A nanobody against a Roadblock/LC7 family protein

A lysine on one helix of the target, a Roadblock/LC7 family protein from Methanococcales, offered a binder two things at once: a hydrocarbon stem to lie against and a positive tip to pair with. The starting nanobody met it with a tryptophan, an asparagine and an aspartate, in a site that also held several acidic side chains.

Target sequence: MGNRDLSNLIKRAYLQSLKGEREGDREEEVEAIRETIKSAKKIVVATNNEKKFKVIKNIISEICDAEIKMIDLDTKVADLSRMPAIAKGLIALDVEDADLYIARGRLGVPGSGSMLVIMDSKGRILTASLSESSAIHKESLERRIEKEVKDALRRVGL

Starting nanobody: QVQLQESGGGLVQAGGSLRLSCAASGSISSIGWMGWYRQAPGKQRELVAHSLSSGKIYYADSVKGRFTISRDNAKNTVYLQMNSLKPEDTAVYYCNADIGRGGPNYRSYWGQGTQVTVSS

Modelled complex:
Amino acid sequence: MGNRDLSNLIKRAYLQSLKGEREGDREEEVEAIRETIKSAKKIVVATNNEKKFKVIKNIISEICDAEIKMIDLDTKVADLSRMPAIAKGLIALDVEDADLYIARGRLGVPGSGSMLVIMDSKGRILTASLSESSAIHKESLERRIEKEVKDALRRVGL
Amino acid sequence: QVQLQESGGGLVQAGGSLRLSCAASGSISSIGWMGWYRQAPGKQRELVAHSLSSGKIYYADSVKGRFTISRDNAKNTVYLQMNSLKPEDTAVYYCNADIGRGGPNYRSYWGQGTQVTVSS
Repeated sequence: MGNRDLSNLIKRAYLQSLKGEREGDREEEVEAIRETIKSAKKIVVATNNEKKFKVIKNIISEICDAEIKMIDLDTKVADLSRMPAIAKGLIALDVEDADLYIARGRLGVPGSGSMLVIMDSKGRILTASLSESSAIHKESLERRIEKEVKDALRRVGL
Repeated sequence: QVQLQESGGGLVQAGGSLRLSCAASGSISSIGWMGWYRQAPGKQRELVAHSLSSGKIYYADSVKGRFTISRDNAKNTVYLQMNSLKPEDTAVYYCNADIGRGGPNYRSYWGQGTQVTVSS
């Protein structure tokens, strides 16, 4: 059981939007996202690349006391999809039970750069971050992933 | 039901020190995450430092080496020792604590904030 019922908060926000009454995000909605992330007990990272996994784990371990494991399935087939980063997260959601799923991959069409996404147990996107294509900006993979994870967390006040 | 009370803020010259305290009171169950945020005028609230129930500690890059967070679990209190203060540290500092982790009443609580002003 979560601290706030995130589904009910989302439903209220949708109803406000349909009525033309929504004036942007509310602080309690962002707080609910932070609580969901901080209270996680099990987190799955949708990569079988140990270098990527270690970077993500080290940063996430600073935010919560969760068991963080790497998926033991090659998610490379997601590269054939329209949105590979999201597809990797959905693959992990399909095969693992966890409180959070963290995925990284191409944002969209080849050349569009990369996306890191954090999903909850229902596959709802809590936060995400983007990086430019490595073809036009040079940074090590580890540094790019570090920035992506920190940026995704910073976007929700973590 | 649960209240967080900050203290220790004030006006200090650059290079000086302040010690902030945040005491939790009320129906206190297990405390997990405790930490400090700050918000300067016109800026977003940012995480400064936190302590996990595991004992793991985090500091924002802007305060590493100058600020020290500590907890007294017997008193349900978290402290922020701020040394070598700079004008850029001027902000309202907020205590944040997660109470009831693992239970049905888990929730994140905030203090009212305490002003820290660092003059040049």

Residues are numbered sequentially along each chain, not by an antibody convention. All structures and binding changes were computed predictions rather than measurements. Each candidate was compared with the parent sequence, meaning the best design up to that point.

The first candidate carried Ser108→Arg in CDR3, the third binding loop, and scored far below the parent sequence. The serine had hydrogen-bonded to target Glu31 and, through its backbone, to Glu35. Arginine might seem a natural partner for two glutamates, but no reliable complex was predicted, perhaps because it was too bulky for the space.

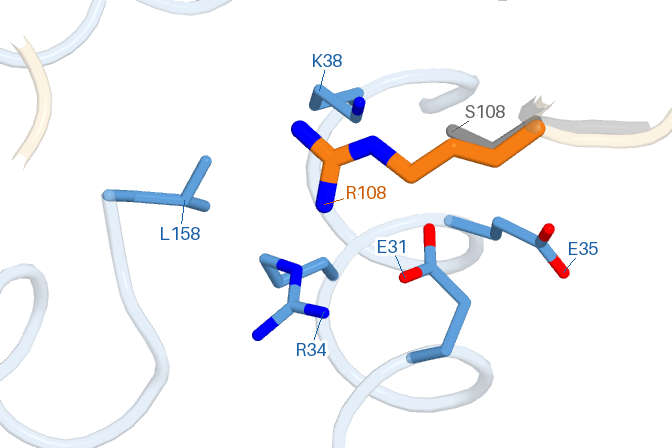
Ser108→Arg is overlaid on the parent pose near target Glu31, Glu35 and Lys38, with the old side chain gray, the new one orange and target residues blue. Here and below, any dashes link polar atoms that lie close in one sampled model; only those that persist from model to model count as bonds in the text.

Asp98→Glu, also in CDR3, brought a large predicted loss. The aspartate had formed a salt bridge with that helical lysine, target Lys38. Glutamate kept the charge and added just one methylene, yet the binder could not be placed with confidence, suggesting that reach mattered as well as charge.

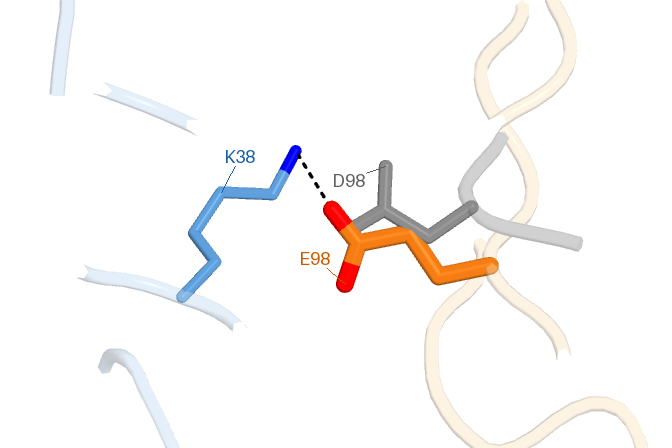
Asp98→Glu is shown with target Lys38.

With Pro104→Val and Tyr106→Phe in CDR3, the modelled interface deteriorated sharply. The proline had only grazed target Met1 and Gly2, while the tyrosine had rested against Asn3, Glu35 and Ser39. The new arrangement was uncertain, and losing either proline's rigidity or tyrosine's hydroxyl could have been responsible.

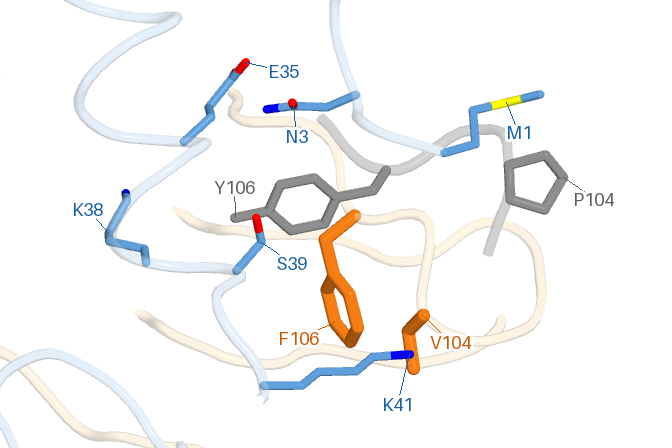
Pro104→Val and Tyr106→Phe are overlaid on the parent pose near target Met1, Asn3, Glu35 and Ser39.

Ser54→Arg in CDR2 came with Arg101→Tyr in CDR3, and predicted affinity fell steeply. Ser54 had hydrogen-bonded to target Asp65 through both backbone and side chain, and Arg101 to the backbone of target Ala40. Both sets of bonds were put at risk, but no dependable pose emerged and the two effects could not be separated.

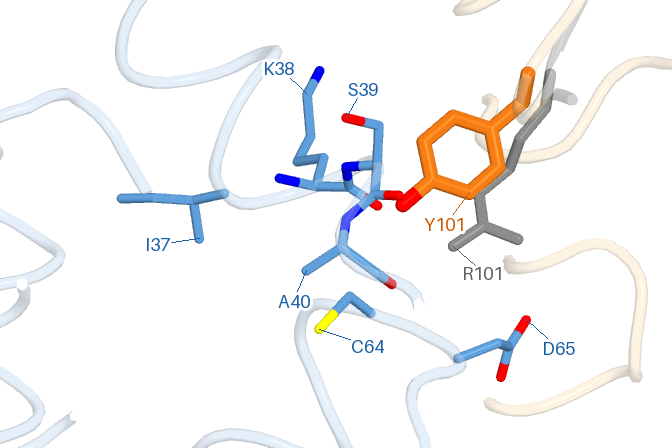
Arg101→Tyr is overlaid on the parent pose beside target Ser39, Ala40 and Asp65.

The next candidate combined Gly32→Tyr in CDR1 with Ser53→Gly in CDR2, and the modelled interface improved. Where glycine had made no lasting contact, Tyr32 lay against target Asp65 and hydrogen-bonded to the backbones of Lys38 and Asp65, linking two parts of the site. Position 53 gave up its bond to Asp65. Elsewhere, binder Asp61 gained a salt bridge with target Lys150, and binder Tyr37 lost its bond to the backbone of target Gly157. The tyrosine plausibly outweighed the losses, although neither mutation was tested alone. Both entered the parent sequence.

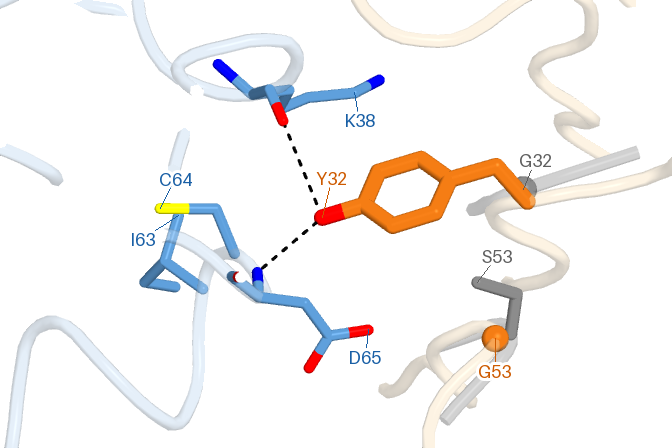
Gly32→Tyr and Ser53→Gly are shown with target Lys38, Ile63, Cys64 and Asp65.

Leu52→Ile and Tyr58→Lys, both in CDR2, produced a predicted gain. Isoleucine covered target Ile63, Cys64 and Asp65 as leucine had. Lys58 kept the tyrosine's contact with target Glu62 and added a salt bridge to it, a possible source of the pair's advantage. Binder Tyr37 recovered its bond and the Gly53 backbone bonded to target Asp65, while binder Asp61 lost its salt bridge and Asn96 its bond to target Lys38. Both mutations were carried forward.

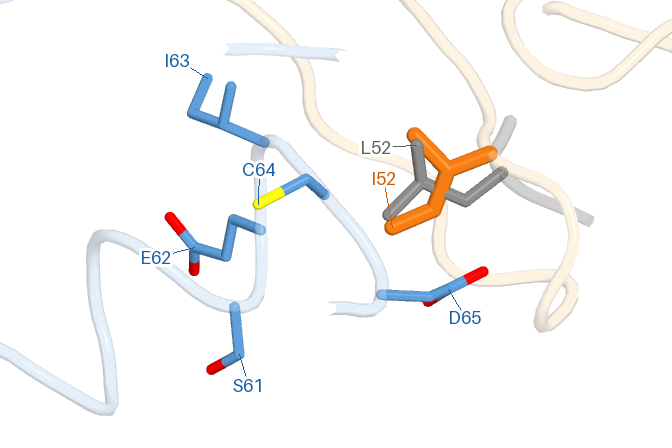
Leu52→Ile is shown along target Ser61 to Asp65.

A candidate with Tyr32→Arg in CDR1 and Ser54→Tyr in CDR2 scored far below this parent sequence. Arg32 merely brushed target Asp65, without the tyrosine's two bonds to the backbone, and Tyr54 made no persistent contact. Binder Gly53 also lost its bond to Asp65. The pair appeared to dismantle much of the network around that aspartate.

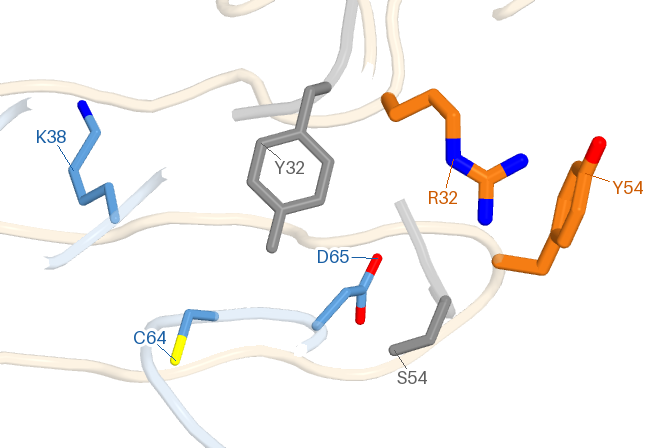
Tyr32→Arg and Ser54→Tyr are shown with target Lys38, Cys64 and Asp65.

Predicted affinity fell with Lys56→Arg in CDR2. Lysine had donated a hydrogen bond to the backbone of target Ser61, whereas arginine only leaned on that residue. Its broad, flat tip may have fitted less well despite the equal charge, and a restored bond from binder Asn96 to target Lys38 did not compensate.

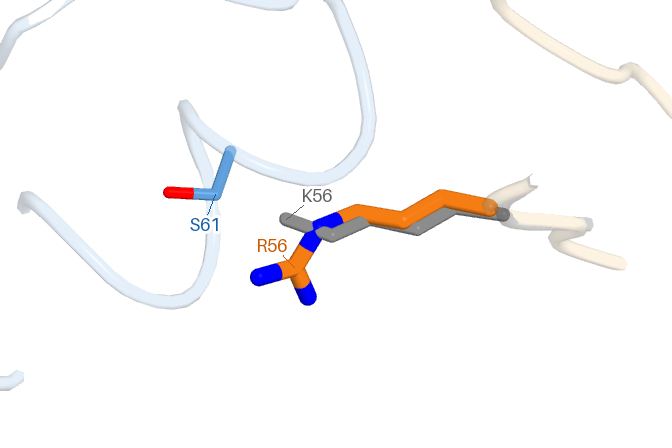
Lys56→Arg is shown beside target Ser61.

Asp98→His in CDR3 made the modelled interface deteriorate greatly. Histidine still touched target Lys38 and hydrogen-bonded to it, but the salt bridge was gone and several CDR2 contacts shifted. Together with the glutamate result, this suggested that the position needed both a negative charge and a short side chain.

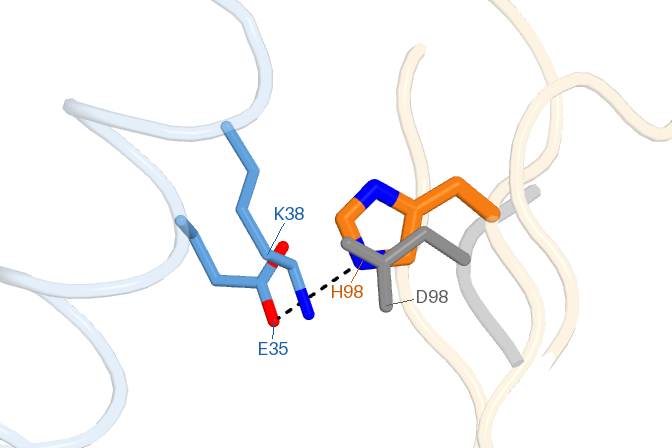
Asp98→His is shown with target Glu35 and Lys38.

Ser108→Val in CDR3 gave a predicted loss. Valine stayed against target Glu35 but lost the serine's hydrogen bonds to both Glu31 and Glu35. Having no hydroxyl, it could offer the carboxylates little. Since arginine had also fared poorly, this spot seemed to favor a residue both small and polar.

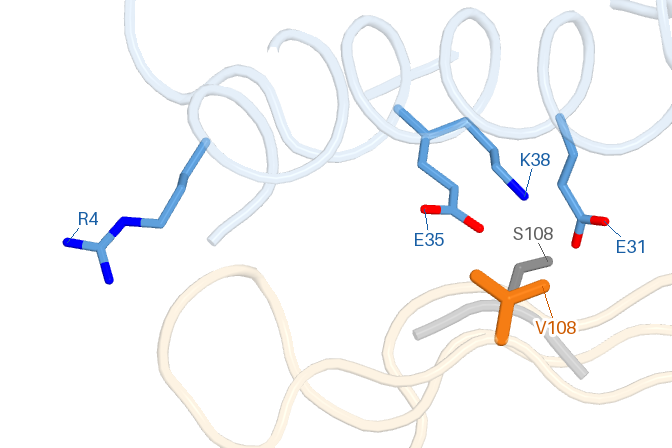
Ser108→Val is shown among target Arg4, Glu31, Glu35 and Lys38.

With Gly102→Asn in CDR3, predicted affinity rose. Glycine had skimmed target Ser39 and Lys41, and asparagine skimmed only Lys41, so its own contacts did not explain the result. Further along the loop, Tyr106 settled against target Lys38 and Ser108 gained a hydrogen bond to it, while in CDR2 Lys56 lost its bond to target Ser61. Replacing a flexible glycine may have adjusted the shape of CDR3. Asn102 joined the parent sequence.

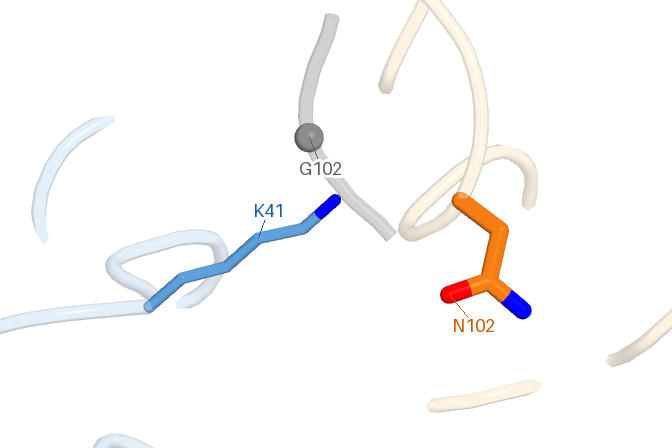
Gly102→Asn is shown near target Lys41, with the earlier binder overlaid on the new pose.

Pairing Tyr32→Asn in CDR1 with Ile52→Arg in CDR2 led to a large predicted loss, and no trustworthy pose was found. Asparagine may have been too short to span target Lys38 and Asp65 as tyrosine had. Equally, a long, charged arginine may have sat badly where isoleucine had covered target Ile63 to Asp65.

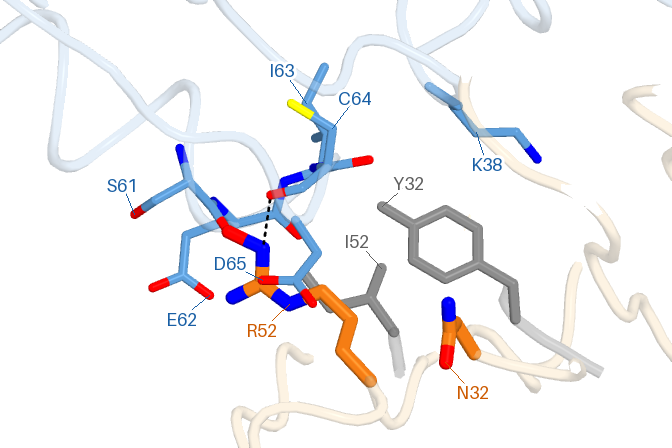
Tyr32→Asn and Ile52→Arg are shown with target Lys38 and Ser61 to Asp65.

Ser54→Lys, alone in CDR2, scored far below the parent sequence. Rather than pairing with target Asp65, lysine found no stable partner, and both of the serine's bonds vanished along with the one from binder Gly53. This turn apparently depended on precise, short-range hydrogen bonds, consistent with the candidates that had carried arginine or tyrosine here.

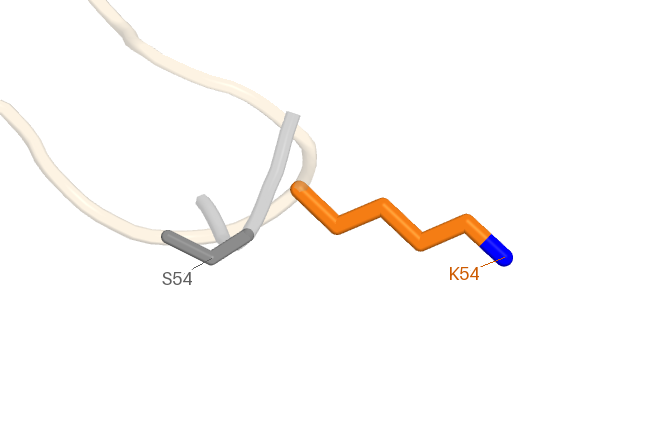
Ser54→Lys is shown with the earlier binder overlaid on the new pose.

When Trp33→Thr in CDR1 accompanied Tyr106→Leu in CDR3, predicted affinity dropped sharply. Both rings had pressed on target Lys38, and the tyrosine also on Glu35 and Ser39. Smaller side chains probably covered less of the lysine's stem, but the pose was unreliable and neither mutation could be singled out.

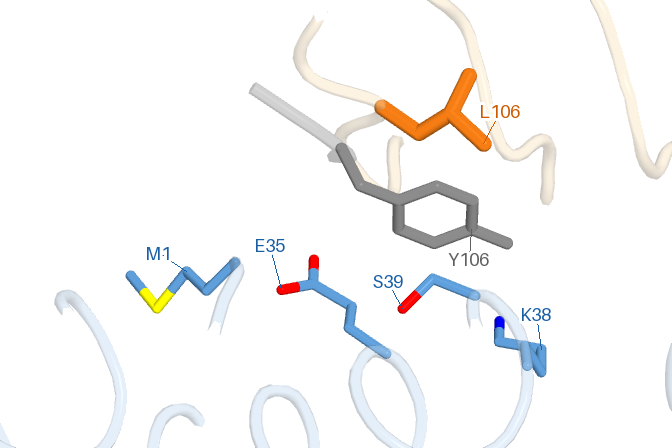
Tyr106→Leu is overlaid on the parent pose near target Glu35, Lys38 and Ser39.

Tyr32→Arg in CDR1, this time by itself, caused a heavy predicted loss and left the binder's placement uncertain. A positive charge near target Asp65 was apparently no substitute for a ring that lay against it and a hydroxyl able to bond to the target backbone.

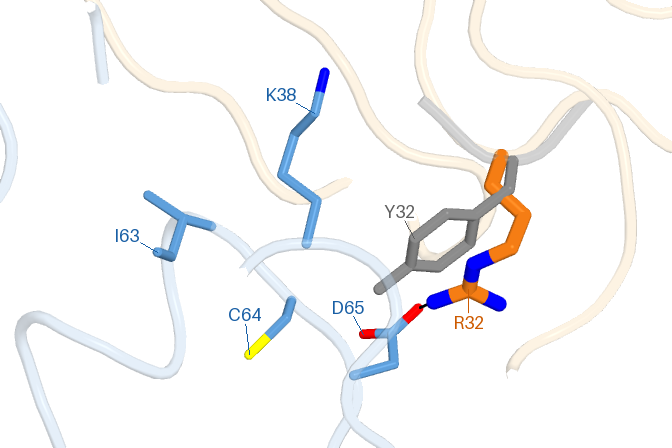
Tyr32→Arg is shown with target Lys38, Ile63, Cys64 and Asp65.

The best design therefore combined Gly32→Tyr, Leu52→Ile, Ser53→Gly, Tyr58→Lys and Gly102→Asn. It scored far above the starting nanobody, and its interface was predicted with confidence.

Final nanobody: QVQLQESGGGLVQAGGSLRLSCAASGSISSIYWMGWYRQAPGKQRELVAHSIGSGKIKYADSVKGRFTISRDNAKNTVYLQMNSLKPEDTAVYYCNADIGRNGPNYRSYWGQGTQVTVSS

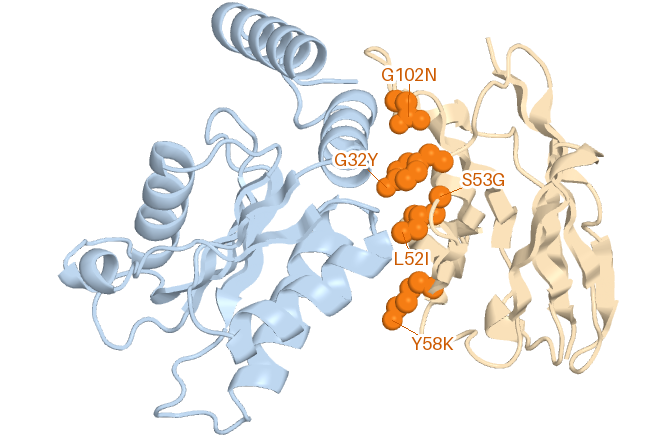
The final complex is shown with the target pale blue, the binder pale orange and the side chains that differ from the start as orange spheres.

Overall, the predictions favored a binder organized around target Lys38 and Asp65. The lysine was best served by a short acid at binder position 98 and aromatic rings at 33 and 106. The aspartate was best served by a small hydroxyl side chain at 54, backbone bonds from 53 and 54, and a tyrosine at 32 bridging back to the lysine.

Around these, the favored binder had an aliphatic residue at 52 against target Ile63 and Cys64, a lysine at 58 facing target Glu62, an arginine at 101 bonding to the target backbone, and a serine at 108 beside target Glu31 and Glu35. Lysine was preferred to arginine at 56, and asparagine to glycine at 102. The predictions argued against changing the length or charge of Asp98, shrinking both rings at 33 and 106, or putting long basic side chains at 32, 54 or 108 simply because an acid lay nearby.